Q: What surface of the target does the binder cover?

A: A helical stretch and an adjoining loop rich in aromatic residues, on a death-on-curing family toxin from a type II toxin-antitoxin system of an unclassified Carboxydocella. The binder is a nanobody. All structures and outcomes here are computational estimates, and none has been measured.

Q: The target sequence, possibly one domain of the toxin, is MKVLNIEQLLFLHFSIIEATGGSHGLRDLGLLKAAVARPWAGFGEVEFYPEIYDKAAVLTHSIINNHPFIDGNKRTGIAVGVLTLKINNINFKVDQEEMVRFVMQIAQGQVDWPQIAKWFRRHSCISRS

The starting nanobody is EVQLQASGGGFVQPGGSLRLSCAASGATGSIYVSGWFRQAPGKEREFVSAILSFVGTYHYYADSVKGRFTISRDNSKNTVYLQMNSLRAEDTATYYCAWNKDYTRSTRKLYWGQGTQVTVSS

The predicted pose of the binder on its target:
Amino acid sequence: MKVLNIEQLLFLHFSIIEATGGSHGLRDLGLLKAAVARPWAGFGEVEFYPEIYDKAAVLTHSIINNHPFIDGNKRTGIAVGVLTLKINNINFKVDQEEMVRFVMQIAQGQVDWPQIAKWFRRHSCISRS
Amino acid sequence: EVQLQASGGGFVQPGGSLRLSCAASGATGSIYVSGWFRQAPGKEREFVSAILSFVGTYHYYADSVKGRFTISRDNSKNTVYLQMNSLRAEDTATYYCAWNKDYTRSTRKLYWGQGTQVTVSS
Repeated sequence: MKVLNIEQLLFLHFSIIEATGGSHGLRDLGLLKAAVARPWAGFGEVEFYPEIYDKAAVLTHSIINNHPFIDGNKRTGIAVGVLTLKINNINFKVDQEEMVRFVMQIAQGQVDWPQIAKWFRRHSCISRS
Repeated sequence: EVQLQASGGGFVQPGGSLRLSCAASGATGSIYVSGWFRQAPGKEREFVSAILSFVGTYHYYADSVKGRFTISRDNSKNTVYLQMNSLRAEDTATYYCAWNKDYTRSTRKLYWGQGTQVTVSS
């Protein structure tokens, strides 16, 4: 089970700003570190986010709502979630209008991570070789 | 080297309230995850609640206590609290505080405090 690390997330953010515009820069390194650590949070044998859909969801949620970057937090947050699914052989696909609406709801505080995990699962299929 | 001192247990009637405290001392300056497990006689130890004290504080509860228990933390005192309201007979157990210094699955280690008894009875 693979989740993007901080260096990969920084590169993803840089690439998104280069491709789609906006201001480069990290606003808060502590919030970025928190977002990257959250998927692995646990307490003894208890995992708080045991499934890959849960891990992708909390990573997306944390980037969008904690605002670790100066710009591109919404774009980066959804991208890191989808990429995390993809590197675990899970293909996520929705139409662009639905993605934009859902991401806006996350940013407005209307959607929490369990709803994101359910949305990822509903719109995903496992890659067969 | 972290030492945990749990306190605040006691005897209470159903519907009553108690507040547990767990103070940490020792050489660490880092606080990541802390919380509570409980063990009733003849049962397996079970998770009760945890608080992640990383930036963007997160709270976790077992389904059996959700809505009745509230976990909180005072970082300046290295102390975690469990406010237990609407107590029921099935909440009777020894409550253990525990501390985890690290989020990663491969390196998780719990440090345990001594238990404090909570008894809920008429």

How are the trials set up?

A: Each mutates the template, meaning the best binder so far. Numbering runs sequentially along each chain, without an antibody scheme.

Q: Binder R108, in CDR3, hydrogen-bonds to the backbone of target W40. I need a binder at least as good as the template. Does R108→V clear that bar?

A: Yes, it is predicted to match it. Valine makes no steady target contact, while binder Y58 gains a hydrogen bond to target R38. The arginine's bond seems dispensable, and the template stays.

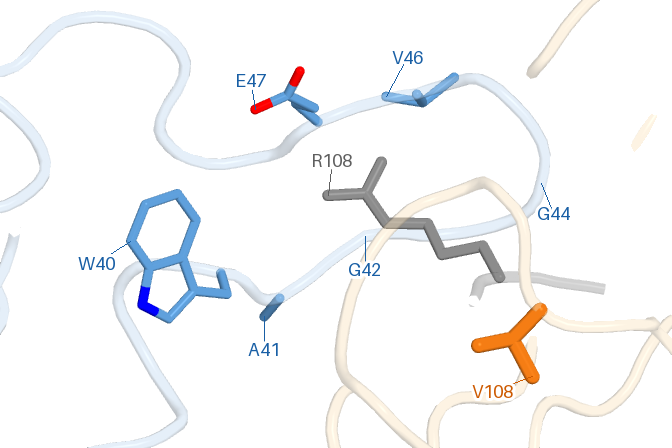
R108→V near target W40, G42 and G44, with the old side chain gray, the new one orange and target residues blue. Here and below, any dashes link polar atoms that lie close in one sampled model; a bond that most other predictions lack is treated as absent in the text.

Q: Binder A50, in CDR2, rests against target F43 and F48. Suppose A50→S were introduced. What would happen to binding?

A: It would probably weaken, so alanine stays. The variant has no reliable modelled pose, but a hydroxyl plausibly sits poorly against two nonpolar rings.

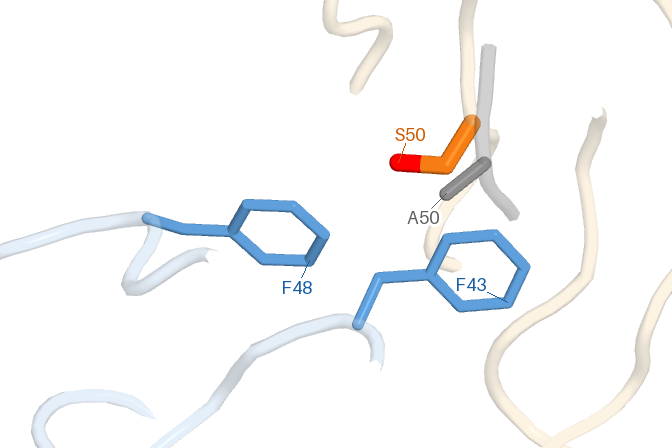
A50→S beside target F43 and F48.

Q: Binder G56, also in CDR2, has no steady target contact. Is binding worse or better with G56→L?

A: Much better, by prediction, and this becomes the template. Leucine packs against target L31, and neighbouring binder V55 now meets target G30. The added side chain probably extends the hydrophobic contact along the helix.

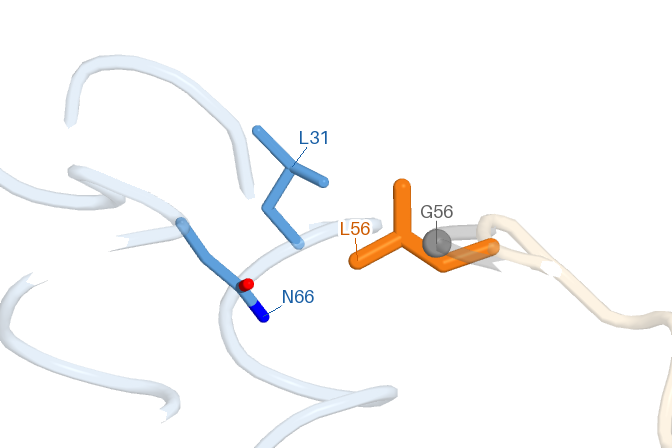
G56→L with target L31 and N66.

Q: Binder G35, in CDR1, only grazes target F43. Is G35→I an improvement or a regression?

A: A large predicted regression, and it is dropped. No dependable pose emerges. One inference is that glycine leaves room for target F43, which a branched side chain would crowd.

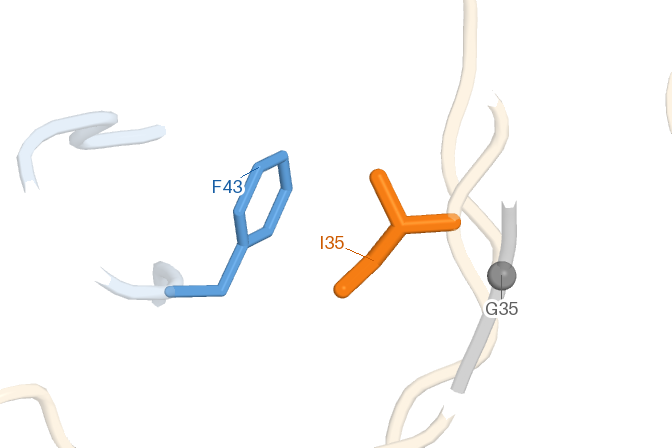
G35→I beside target F43.

Q: Binder S34 also brushes target F43. True or false: S34→G strengthens binding.

A: False; predicted binding is essentially unchanged, so the template stays. Glycine brushes the same ring. Binder Y103 gains a backbone-to-backbone hydrogen bond with target G42, while binder V33 loses target F48. The serine side chain seems to contribute little.

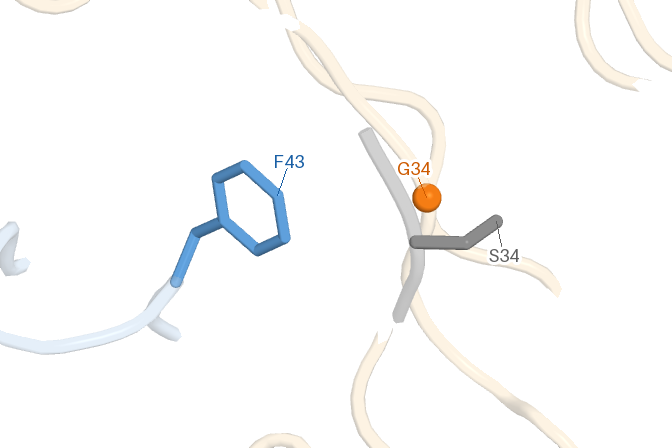
S34→G near target F43.

Q: Binder N100, in CDR3, packs against target F43 and hydrogen-bonds to the backbone of target G42 and G44. Does N100→S undermine what the template does well?

A: No, it is predicted to build on it, and is carried forward. Serine keeps the F43 contact but gives up those bonds. Binder Y103 gains the backbone bond to target G42, and binder V33 loses target F48. A smaller residue may let the loops fit together better, though the same two shifts brought no gain with S34→G.

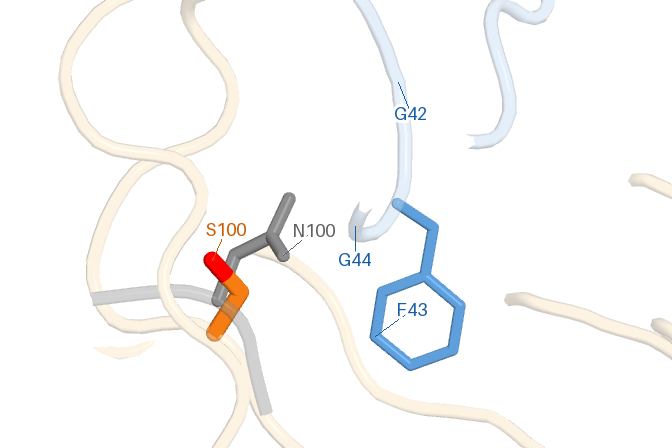
N100→S with target G42, F43 and G44.

Q: Binder L52, in CDR2, skims target A41. Binder R108 now lies against target G42 and bonds to the backbone of target G44. Does L52→F + R108→Y at least match the template?

A: No, it falls short in the prediction and is set aside. Phenylalanine packs on target A41, and tyrosine on target G44 and E45, without the hydrogen bond. Binder F54 gains target A37, but binder A50 loses target F48. The rings may shift the fit, though neither can be blamed individually.

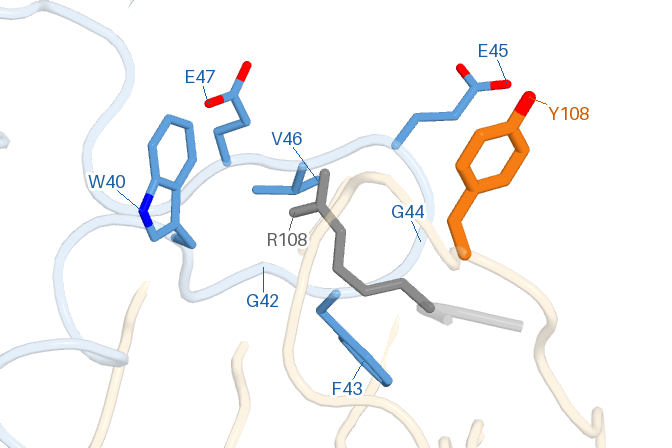
R108→Y with target G42, G44 and E45.

Q: Binder Y58, in CDR2, lies against target R38. What would Y58→H do to binding?

A: It would likely improve it, and this becomes the template. Histidine keeps the R38 contact. Binder L52 and F54 now pack against target A41 and A37 respectively, and binder R105 forms a salt bridge with target E47. The smaller ring may let CDR2 settle closer to the target.

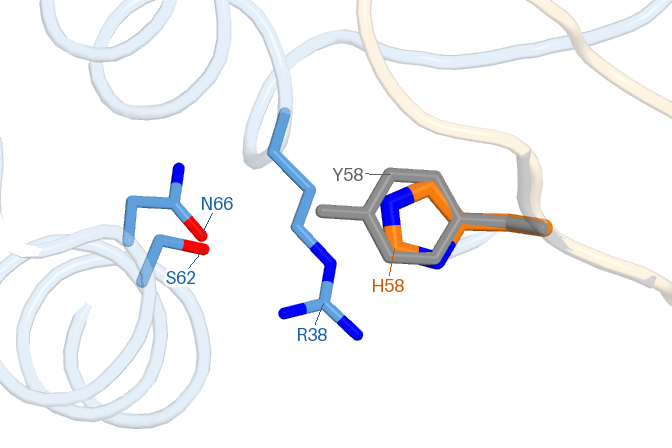
Y58→H with target R38, S62 and N66.

Q: Binder V33, in CDR1, packs against target F43, and binder T104, in CDR3, just reaches target W40. Is binding worse or better with V33→L + T104→Y?

A: Far worse, as modelled, so both are discarded. Leucine still meets F43 and tyrosine packs against W40, while binder L52 loses target A41. Extra bulk may be responsible, but these contacts do not explain so large a drop or show which mutation causes it.

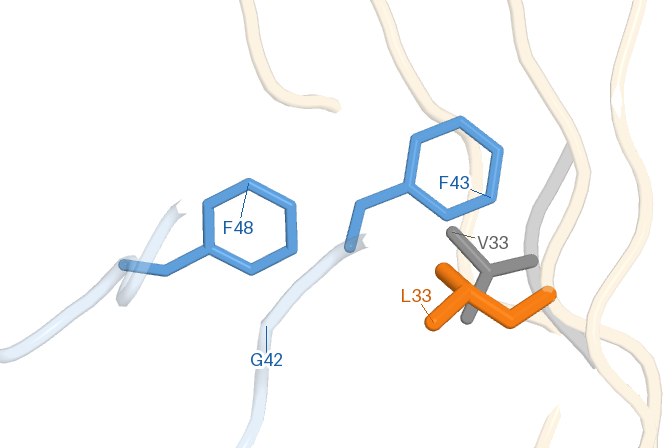
V33→L with target G42, F43 and F48.

Q: Binder L52 sits against target A41 in the template. Is L52→V an improvement or a regression?

A: Neither; it is expected to perform on par, and leucine stays. Valine contacts target F48 instead, apparently trading one nonpolar contact for another.

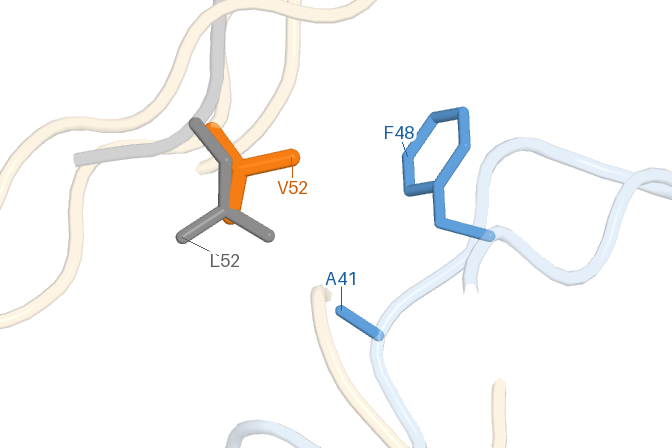
L52→V with target A41 and F48.

Q: Binder T104 makes only glancing contact with target W40. True or false: T104→I strengthens binding.

A: False; computed binding hardly moves, and threonine stays. Isoleucine packs against W40, but binder L52 loses target A41 and binder R105 loses its salt bridge to target E47. The gain and losses may cancel.

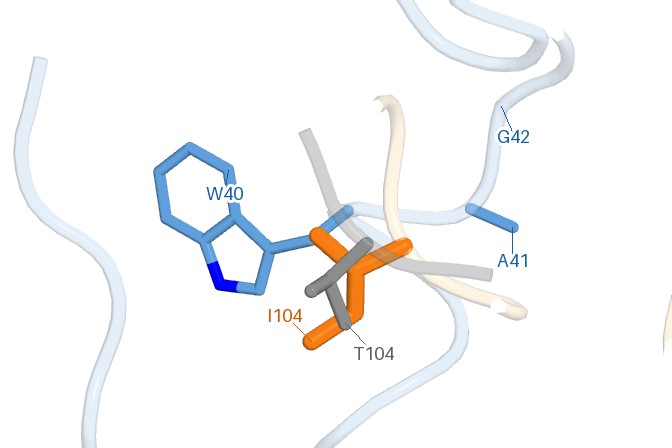
T104→I with target W40, A41 and G42.

Q: Binder L56 rests on target L31. Does L56→G undermine the template?

A: Yes, the prediction is weaker binding, so leucine stays. Glycine has no steady target contact. Binder F47, L52 and F54 lose target F48, A41 and A37 respectively, although binder V33 regains F48. This reversal supports the idea that the leucine steadies the surrounding interface.

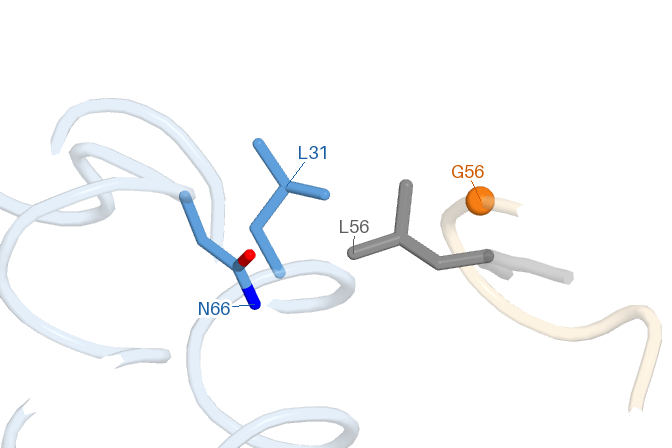
L56→G with target L31 and N66.

Q: Binder G35 still only grazes target F43. Does G35→R give a binder at least as good as the template?

A: No, it is predicted to fall far short and is dropped. Its placement on the target is uncertain. Arginine and isoleucine differ greatly in chemistry, which suggests lack of space as their shared problem.

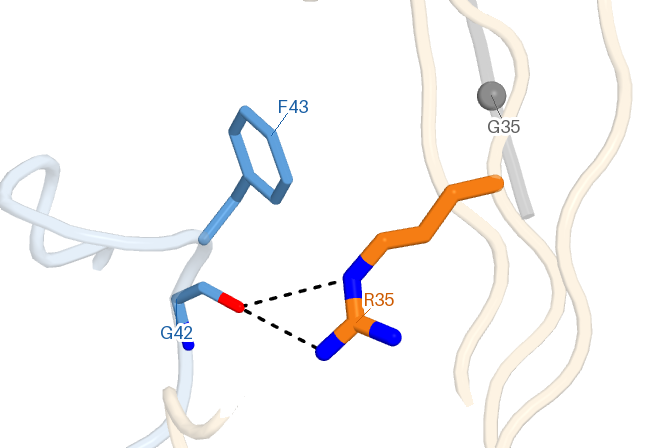
G35→R near target G42 and F43.

Q: Binder S30, in CDR1, has no steady target contact, and binder W99, in CDR3, scarcely meets target F43. What would happen with S30→G + W99→V?

A: Binding would likely improve, and both enter the template. The glycine makes no steady contact, the valine scarcely meets F43, and binder A98 loses its packing on that ring. The contacts do not explain the gain. Loop shape might, but neither mutation can be credited alone.

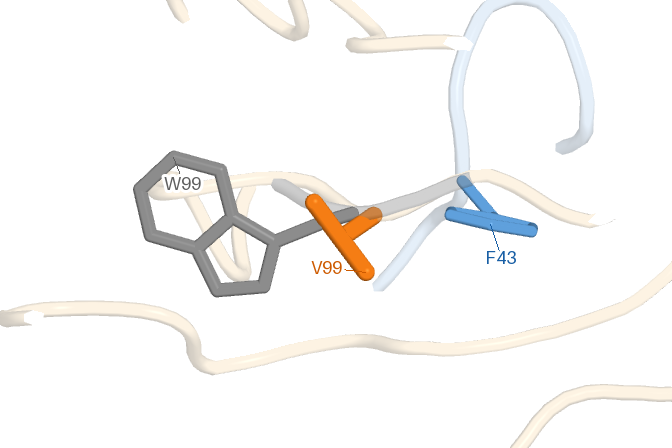
W99→V near target F43.

Q: Binder G35 brushes target F43, and the backbone of binder R105, in CDR3, hydrogen-bonds to that of target W40. Is binding worse or better with G35→A + R105→L?

A: Much worse, by prediction, with no trustworthy pose, so the template stays. Given the other results at binder position 35, even a methyl group may crowd target F43, but the R105 mutation could also contribute.

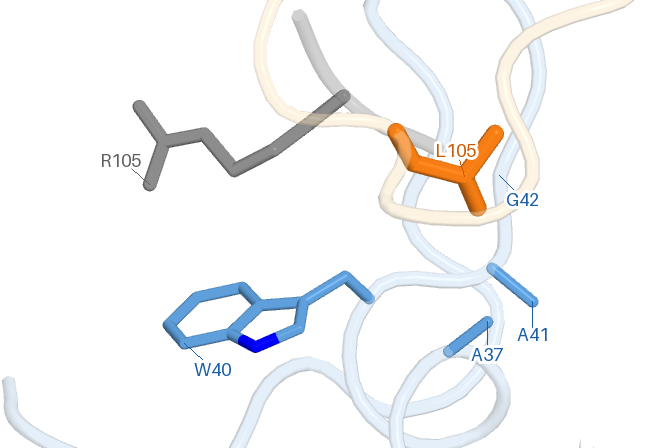
R105→L with target A37, W40, A41 and G42.

Q: Which design comes out best overall?

A: The one carrying S30→G + G56→L + Y58→H + W99→V + N100→S. It is predicted to bind far better than the start, with a confidently modelled interface.

Its sequence is EVQLQASGGGFVQPGGSLRLSCAASGATGGIYVSGWFRQAPGKEREFVSAILSFVLTHHYYADSVKGRFTISRDNSKNTVYLQMNSLRAEDTATYYCAVSKDYTRSTRKLYWGQGTQVTVSS

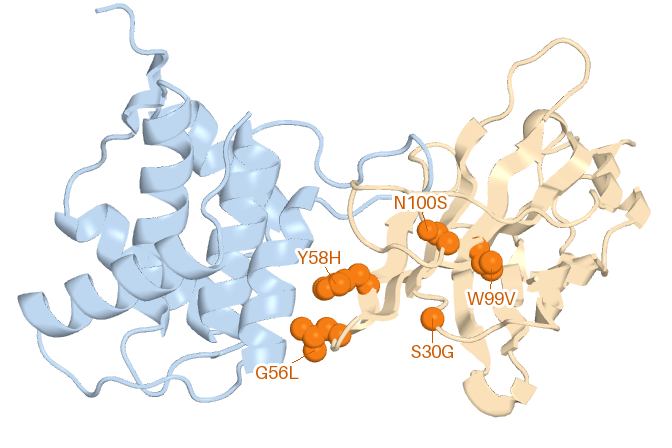
The final complex, with the target pale blue, the binder pale orange and side chains that differ from the start as orange spheres.

Q: What does this target want from a binder?

A: The predictions favor a mostly nonpolar cradle for target F43, formed by binder V33, F37, F47, A50, S100 and L110. Binder F47, A50 and Y60 also cover target F48, and Y60 hydrogen-bonds to target Y49. Several of these positions are never varied, so their role is inferred from structure. Near F43, small residues are favored: glycine at binder position 35, alanine over serine at 50, and serine over asparagine at 100.

Along the helix, the predictions favor hydrophobic CDR2 side chains, with binder F54 and V55 on target A34 and, above all, leucine at binder position 56 on target L31. Histidine suits binder position 58 better than tyrosine, against target R38. Binder Y103, T104 and R105 line target A37 and W40, and the pairing of binder G30 with V99 is favored for unclear reasons.

Binder positions 34, 52, 104 and 108 each tolerate a substitution without predicted gain. The predictions argue against bulk at binder position 35, a hydroxyl at 50, glycine at 56, and the paired mutations that put aromatic rings at 52 and 108 or larger residues at 33 and 104.